# A nanobody against a Chloracidobacterium signal-transduction protein

The starting design was a 123-residue nanobody (VHH) that sat on its target mainly through CDR2 and CDR3. The target was a putative signal-transduction protein containing cAMP-binding and CBS domains, from Chloracidobacterium; the sequence used may represent one domain.

Target: MTSDFDFISGDATVRQALELMNQTRVHCLIVLPRDEYDAHGIITDRDIVYKVIATGGNLDKAHVHQVMTKPMFFVEPLHDIRAIARLLRAHKLTRAPVVEVGKIIGIVSITDIIRHFR

Starting design: QVQLQESGGGLVQPGGSLRLSCAASGFTFSKSVMNWVRQAPGEGREWVSSILGSGKYVYYADSVKGRFTIARDNVKNTLYLLMDSLKSDDTAVYYCARGNPFTLKRVEFYESWGQGTQVTVSS

Here is the predicted structure of the unmutated complex.
């Protein structure tokens, strides 16, 4: 159960995203829509490592919108736990936002699945 | 001159409701992220809720989700917080604040603050 997540602007630098993740001890940030017609995005610590650090990129010059996934993949709170596990596997994710009626209510992770599976 | 003026606080019994208002001037309200933050006696400032410029996207702390509703009126330049099912833990000074362009929940980086309105929930 991880309802401690944070948000970031797509205009922020990747360094600002890394610093926020470290300060809040989260593995992903939800990227705010630019306007009322835009969707939420998501940026993960994996995105930063694979897309910026591993390629020799400059964290101070790369911006969140260049690295993020938009629209973000999400799950609904009423999915059965096996369905959530299959969706995470299919998208090669360890976690995903949980969205209920258009509202982001938390993050589900493989750790949460293990904790609640019988 | 940026000005934020909260009103609507008061004393209420547990389970009660209040509506807070915040009149804003001196900036382009409709393009600003607006926030409610509270501070209980002897505590740090706690993020409560945020609303993006258009009013379409709203966000809540877990402690208030399902009980509080944030809204804005971009014609009147006014921010609202409708508080239902109030608990003693909601007792705090409630601040209206103009957000930071890069993050929502890092209240230490907010650009402008109102003076606050006291909400007291006691039996």
């Amino acid at each position: 159960m991880t309802s401690d997540f944070d948000f970031i602007s797509g205009d922020a630098t990747v360094r600002q995203a890394l610093e926020l993740m470290n300060q809040t001890r989260v593995h992903c940030l939800i990227v705010l829509p630019r306007d009322e017609y835009d969707a939420h995005g998501i940026i993960t610590d994996r995105d930063i490592v694979y897309k910026v650090i591993a390629t020799g990129g400059n964290l101070d010059k790369a911006h969140v919108h260049q690295v993020m996934t938009k629209p973000m993949f999400f799950v609904e709170p009423l999915h059965d736990i096996r369905a959530i596990a299959r969706l995470l596997r299919a998208h090669k994710l360890t976690r995903a936002p949980v969205v209920e009626v258009g509202k982001i209510i938390g993050i589900v992770s493989i750790t949460d699945i293990i904790r609640h599976f019988r | 001159q940026v000005q934020l003026q909260e009103s609507g606080g008061g004393l209420v019994q547990p389970g009660g409701s209040l509506r807070l208002s915040c009149a804003a001037s001196g900036f382009t309200f409709s393009k600003s992220v607006m926030n409610w933050v509270r501070q209980a006696p002897g505590e740090g400032r706690e993020w409560v809720s945020s609303i993006l410029g258009s009013g379409k996207y709203v966000y809540y702390a877990d402690s208030v989700k399902g009980r509080f509703t944030i809204a804005r009126d971009n014609v009147k330049n006014t921010l609202y917080l409708l508080m239902d099912s109030l608990k003693s833990d909601d007792t705090a000074v409630y601040y209206c604040a103009r957000g930071n362009p890069f993050t929502l929940k890092r209240v230490e980086f907010y650009e402008s603050w109102g003076q606050g309105t006291q909400v007291t929930v006691s039996s």

Numbering is sequential along each chain, with no antibody scheme applied. CDR2 lay against target loop residues between Leu32 and His40. CDR3 ran along target Phe5 to Ala12 and reached the helix bearing target Leu20 and Gln23, while framework Asp62 hydrogen-bonded to target Ser3.

All structures and binding effects here were predicted by a model, not measured experimentally. Each variant carried binder mutations and was compared with the reference, the best design up to that point.

## 1. p.Tyr57Phe

In CDR2, Tyr57 rested against target Pro33, Glu36 and His40 and hydrogen-bonded to the backbone of target Asp38. Predicted affinity was higher with phenylalanine, and this variant became the reference. The ring kept its packing without the hydrogen bond, suggesting that the hydroxyl had not repaid the cost of shedding water.

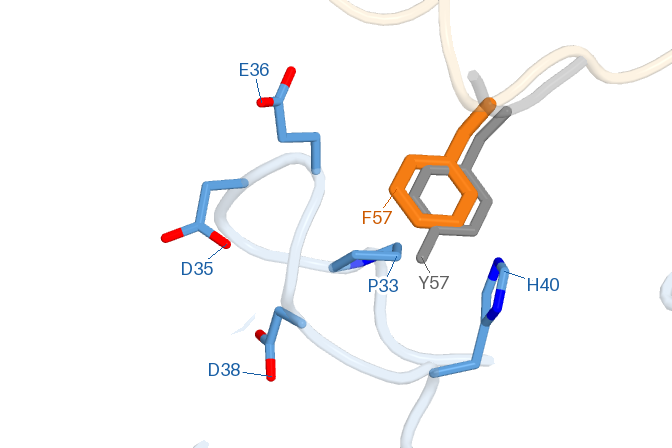
The p.Tyr57Phe site, with the old side chain gray, the new one orange, and target Pro33, Glu36, Asp38 and His40 blue. Throughout, dashed lines are the polar contacts of just the one model drawn; a bond that most other predictions lack is treated as absent in the text.

## 2. p.Tyr59Ile

Binder Tyr59 lay against target Phe7 and Leu32 and hydrogen-bonded to target His40. With isoleucine, the modelled interaction became much weaker. The nanobody could not be placed reliably, perhaps because a short, branched side chain replaced neither the ring nor its hydroxyl.

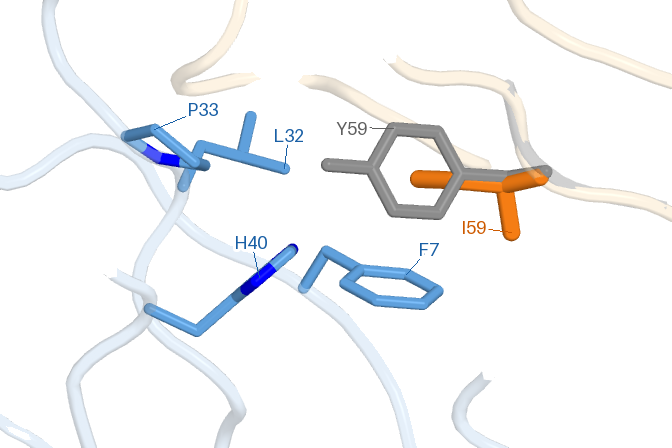
The p.Tyr59Ile variant overlaid on the reference pose, beside target Phe7, Leu32 and His40.

## 3. p.Lys56Ala + p.Tyr59Ile + p.Phe102Ser + p.Arg106His

The Tyr59 mutation returned with changes to Lys56, which contacted target Glu36; Phe102, which met target Ser9, Asp11 and Ala12; and Arg106, which met target Leu20 and Gln23. Predicted affinity was far lower. No dependable pose emerged, and since p.Tyr59Ile alone had done the same, the other mutations could not be judged.

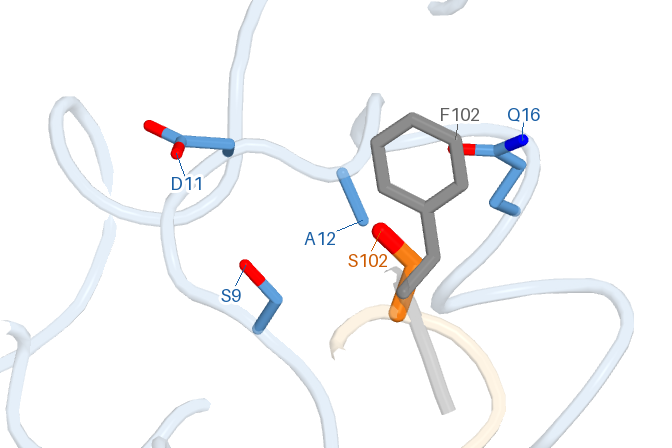
The p.Phe102Ser site overlaid on the reference pose, near target Ser9, Asp11, Ala12 and Gln16.

## 4. p.Thr103Val

In the reference, Thr103 of CDR3 only grazed target Phe7 and Leu20. Valine strengthened the modelled interaction and was carried forward. Its contacts were equally faint and did not explain the gain, although a methyl in place of a hydroxyl may have suited these nonpolar neighbours.

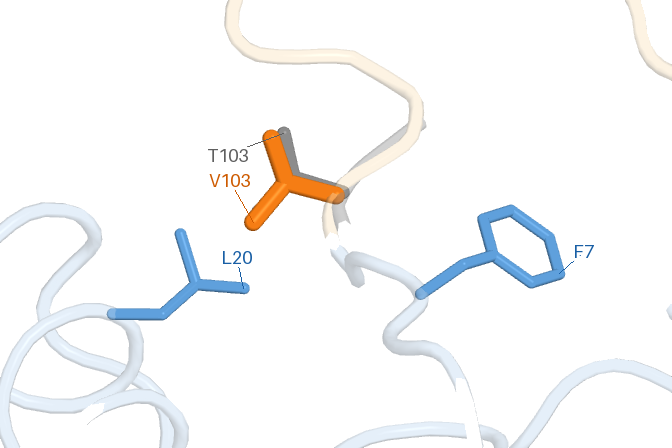
Binder p.Thr103Val beside target Phe7 and Leu20.

## 5. p.Val103Ala

Binder Val103, in light contact with target Phe7 and Leu20, was next shortened. Predicted affinity fell sharply. Alanine brushed only target Phe7, binder Phe102 lost its backbone bond to target Ser9, and binder Arg106 traded packing on target Thr24 for Gln23. Valine's bulk may therefore have helped position the surrounding loop.

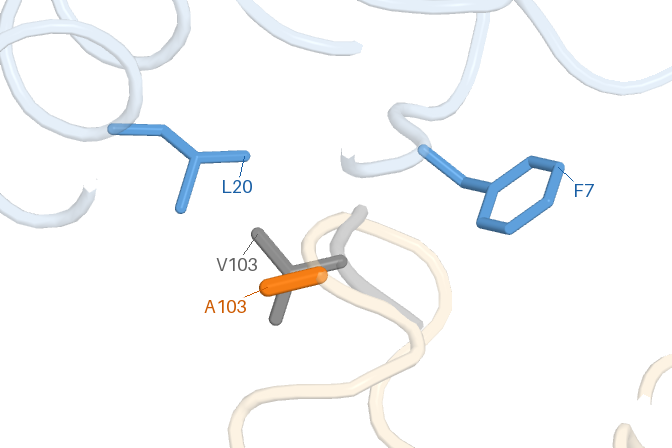
Binder p.Val103Ala with target Phe7 and Leu20.

## 6. p.Lys56Asn

Lys56 of CDR2 lay along target Glu36 and hydrogen-bonded to its backbone. The modelled interaction was weaker with asparagine. Packing survived but the bond did not, probably because the shorter side chain lacked the reach.

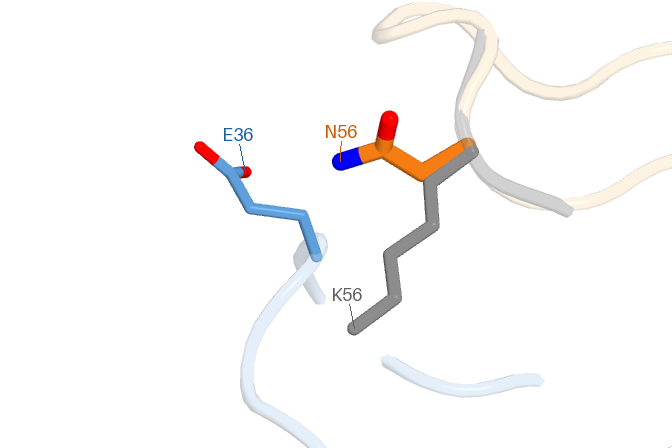
Binder p.Lys56Asn next to target Glu36.

## 7. p.Phe102Thr

Binder Phe102 made a backbone-to-backbone hydrogen bond with target Ser9 and leaned on target Asp11, Ala12 and Gln16. Threonine left predicted affinity about the same, and the reference kept phenylalanine. Only the backbone bond remained, implying that the ring's packing added little.

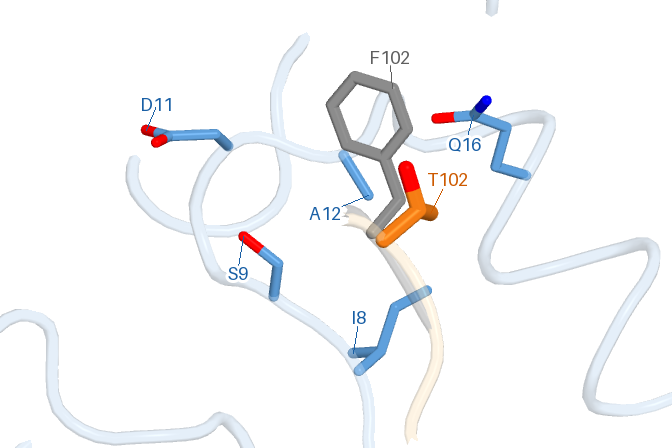
Binder p.Phe102Thr among target Ser9, Asp11, Ala12 and Gln16.

## 8. p.Val33Ile + p.Val58Thr + p.Pro101Arg + p.Lys105Arg

Binder Val33 and Val58 had no persistent target contacts, and Pro101 skimmed target Ser9. Binder Lys105 hydrogen-bonded to the backbone of target Phe5 and lay across target Asp6 and Phe7. Together the mutations raised predicted affinity, and all four entered the reference.

Arg105 kept the lysine's contacts and added a salt bridge to target Asp6 and a bond to the backbone of target Thr2, consistent with a guanidinium group's ability to serve several acceptors. Thr58 hydrogen-bonded to target Lys103 through both backbone and side chain. Ile33 lightly touched target Leu32, as Arg101 did target Ser9 and Asp11, and binder Asp62 switched from target Ser3 to Thr2. The new polar contacts plausibly helped, but no mutation's share was isolated.

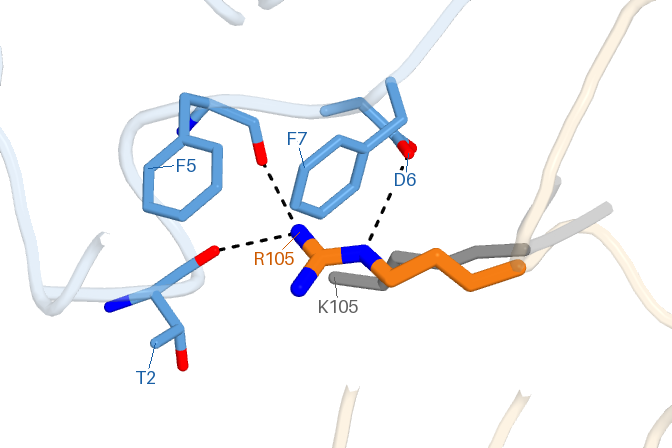
Binder p.Lys105Arg with target Thr2, Phe5, Asp6 and Phe7.

## 9. p.Arg105Glu

This mutation reversed the charge of binder Arg105, which engaged target Thr2, Phe5, Asp6 and Phe7. A far weaker modelled interaction followed. No reliable placement was found; glutamate would likely repel target Asp6 and could not donate arginine's hydrogen bonds.

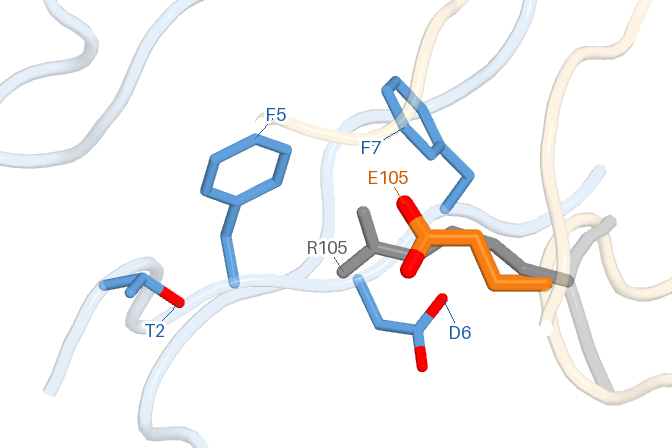
Binder p.Arg105Glu near target Thr2, Phe5, Asp6 and Phe7.

## 10. p.Leu52Trp + p.Lys56Tyr + p.Leu104Trp + p.Arg105Gln

Both binder leucines touched target Leu32, and Leu104 also met target Phe7. Binder Lys56 held target Glu36, while Arg105 engaged the target's N-terminal segment. Predicted affinity dropped steeply, and the pose was uncertain. Two tryptophans may have crowded the hydrophobic patch while glutamine gave up the salt bridge, but these effects could not be separated.

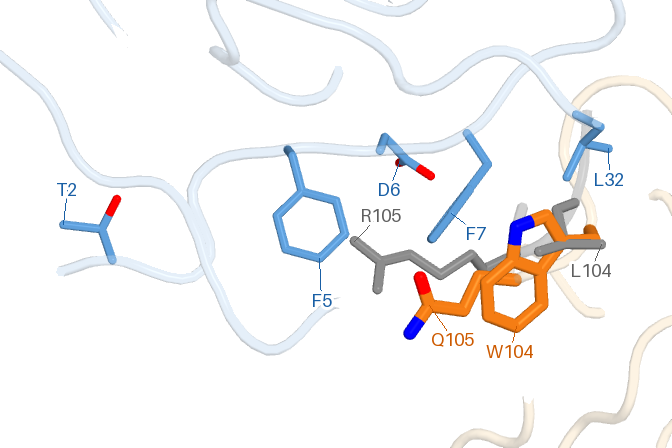
Binder p.Leu104Trp + p.Arg105Gln with target Thr2, Phe5, Asp6, Phe7 and Leu32.

## 11. p.Tyr59Phe

Here binder Tyr59, which nestled against target Phe7, Leu32 and His40 and hydrogen-bonded to the last, lost only its hydroxyl. The modelled interaction got much weaker. Phenylalanine touched target Phe7 alone, and binder Asp62 and Arg105 released target Thr2. Unlike the hydroxyl at position 57, this one appeared to anchor its ring, a reading that also fitted the isoleucine result.

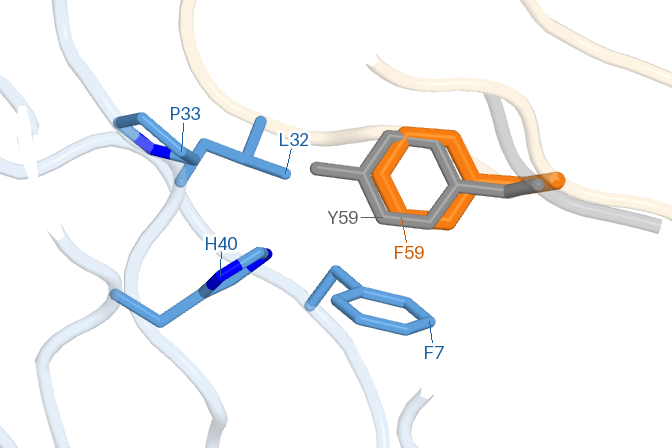
Binder p.Tyr59Phe beside target Phe7, Leu32 and His40.

## 12. p.Leu104Ile

Leu104 of CDR3 sat against target Phe7 and Leu32. Its isomer gave lower predicted affinity. Isoleucine kept both partners, but binder Asp62 and Arg105 lost target Thr2. Branching nearer the backbone may have nudged the loop out of position.

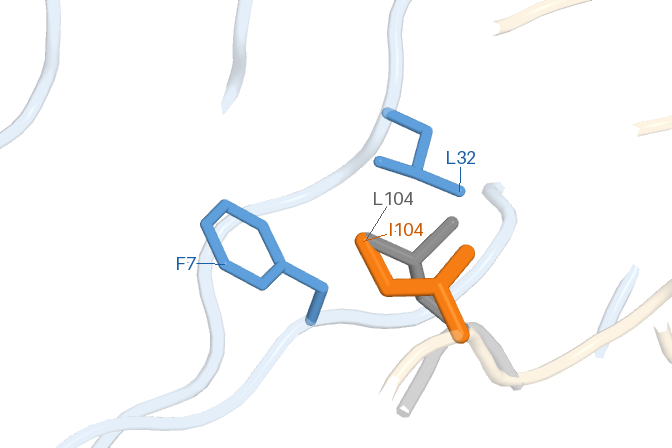
Binder p.Leu104Ile with target Phe7 and Leu32.

## 13. p.Thr58Trp

Binder Thr58 hydrogen-bonded to target Lys103, a strand residue. Substituting tryptophan weakened the modelled interaction. It merely brushed that lysine, while binder Lys56 lost its bond to target Glu36 and binder Asp62 left target Thr2. A small polar side chain seemed to fit this spot better than a large ring.

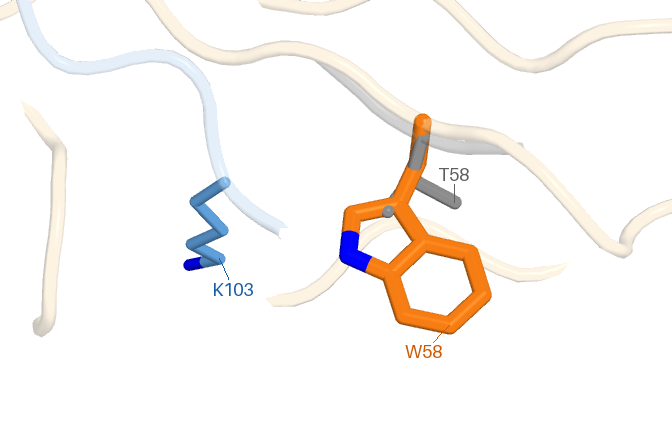
Binder p.Thr58Trp next to target Lys103.

## 14. p.Leu52Ile

In CDR2, Leu52 pressed against target Leu32. Predicted affinity was much lower with isoleucine, which made no lasting target contact. Binder Asp62 and Arg105 lost target Thr2, and binder Lys65 gained a bond to the backbone of target Ile104. These wider changes suggested that the nanobody had shifted once leucine's fit was lost.

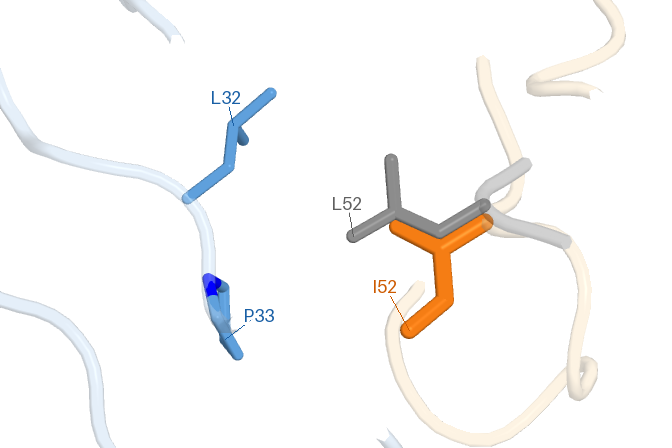
Binder p.Leu52Ile near target Leu32 and Pro33.

## 15. p.Arg105Ser

Binder Arg105 bonded to target Thr2, Phe5 and Asp6 and lay over target Phe7. Serine made the modelled interaction far weaker. Its only contact was a hydrogen bond to target Asp6. Binder Thr58 also lost its backbone bond to target Lys103, and binder Asp62 returned to target Ser3. Taken with the glutamate result, this suggested a need for both length and positive charge.

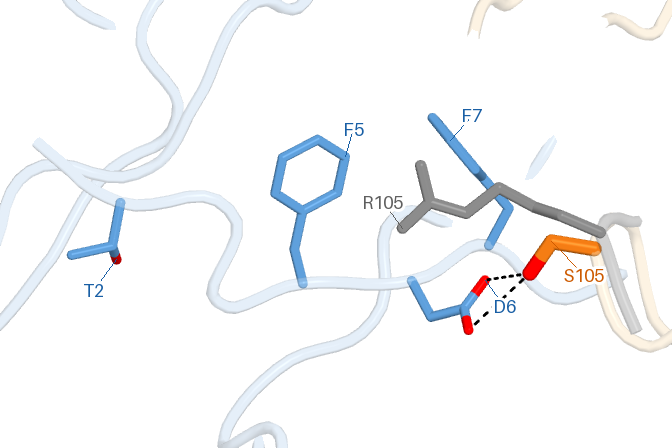
Binder p.Arg105Ser beside target Thr2, Phe5, Asp6 and Phe7.

## 16. p.Phe57Tyr + p.Thr58His + p.Arg105Ser + p.Arg106Lys

The same Arg105 mutation was joined by changes to Phe57, which covered target Pro33, Glu36 and His40; Thr58, bonded to target Lys103; and Arg106, resting on target Leu20 and Thr24. Predicted affinity was far lower.

Tyr57 regained its bond to target Asp38, His58 had no stable partner, and Lys106 met target Leu20 and Gln23. Ser105 again reached only target Asp6 and could by itself have accounted for a large loss.

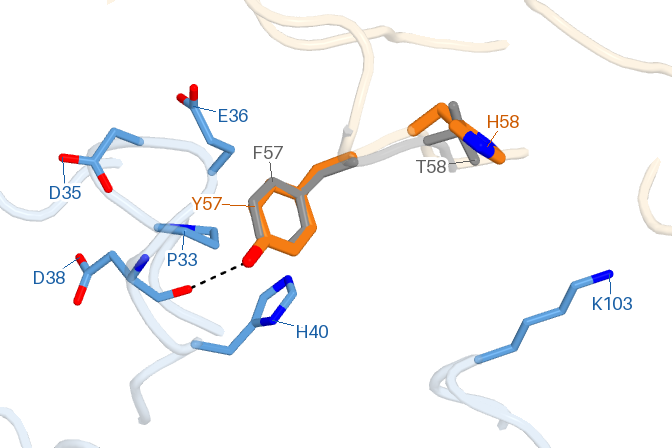
Binder p.Phe57Tyr + p.Thr58His with target Pro33, Glu36, Asp38, His40 and Lys103.

## 17. p.Phe102Leu

Binder Phe102 still bonded to target Ser9 and touched target Asp11, Ala12 and Gln16. The modelled interaction was essentially unchanged by leucine, so the reference stood. Leucine kept all these partners except Gln16, and binder Arg101 gained a salt bridge to target Asp11. As with threonine, the backbone seemed to matter more than the side chain.

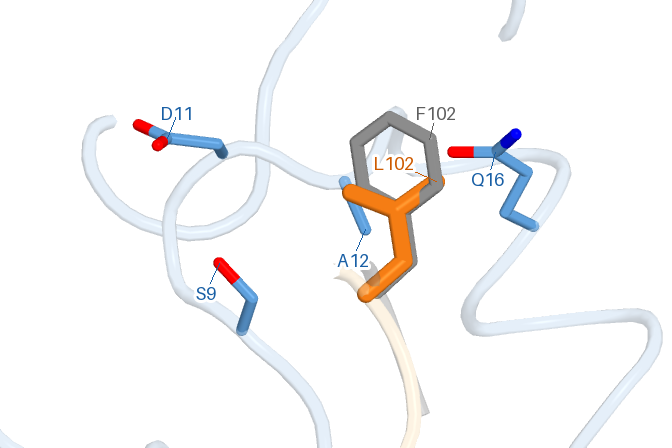
Binder p.Phe102Leu among target Ser9, Asp11, Ala12 and Gln16.

## 18. p.Ser54Gly + p.Lys56Ser + p.Arg101His + p.Val103Ser

Binder Ser54 and Lys56 contacted target Glu36, Arg101 skimmed target Ser9 and Asp11, and Val103 grazed target Phe7 and Leu20. The combination greatly lowered predicted affinity.

Gly54 scarcely reached target Glu36, and Ser56 touched it without a hydrogen bond. Binder His101 took over the backbone bond to target Ser9 from Phe102, Ser103 settled against target Leu20, and Asp62 lost target Thr2. A looser CDR2 and a shifted CDR3 may both have contributed.

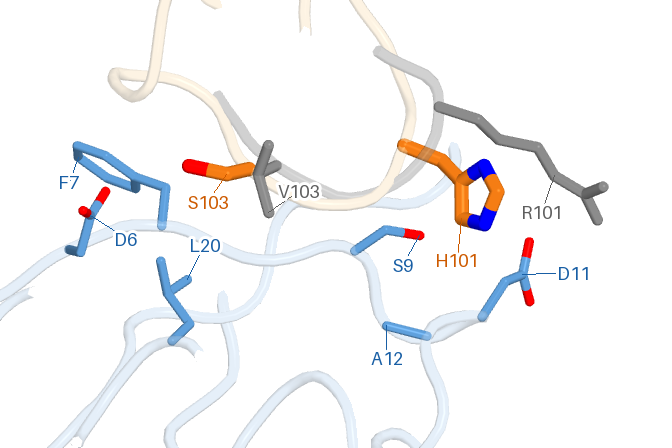
Binder p.Arg101His + p.Val103Ser near target Phe7, Ser9, Asp11 and Leu20.

## What this target wants from a binder

The best design was variant 8, with far higher predicted affinity than the start. It carried p.Val33Ile + p.Tyr57Phe + p.Val58Thr + p.Pro101Arg + p.Thr103Val + p.Lys105Arg.

Final design: QVQLQESGGGLVQPGGSLRLSCAASGFTFSKSIMNWVRQAPGEGREWVSSILGSGKFTYYADSVKGRFTIARDNVKNTLYLLMDSLKSDDTAVYYCARGNRFVLRRVEFYESWGQGTQVTVSS

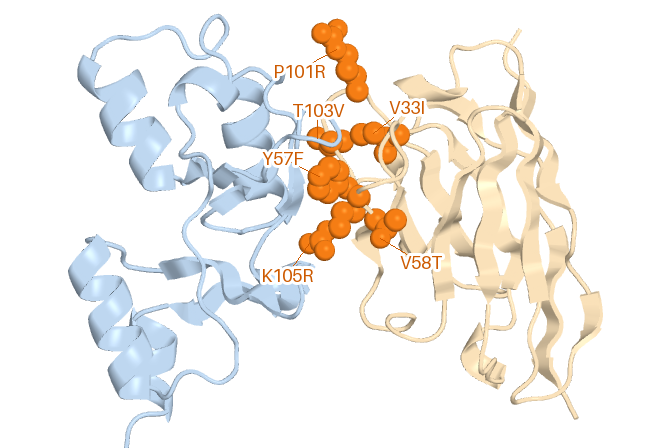
The final complex, with the target pale blue, the binder pale orange and side chains differing from the start as orange spheres.

The predictions favored a hydrophobic core of binder Leu52, Tyr59 and Leu104 over target Phe7 and Leu32, with the tyrosine hydroxyl reaching target His40. Around it they favored a long, positive arginine at 105 facing target Asp6, a small polar threonine at 58 for target Lys103, and a lysine at 56 reaching the backbone of target Glu36. Nonpolar Phe57 and Val103 completed the binder's surface, while position 102 tolerated different side chains that preserved its backbone bond to target Ser9.

The predictions argued against isoleucine at binder positions 52, 59 and 104, losing the hydroxyl at 59, a bulky ring at 58, shorter side chains at 56, 103 or 105, and negative charge at 105.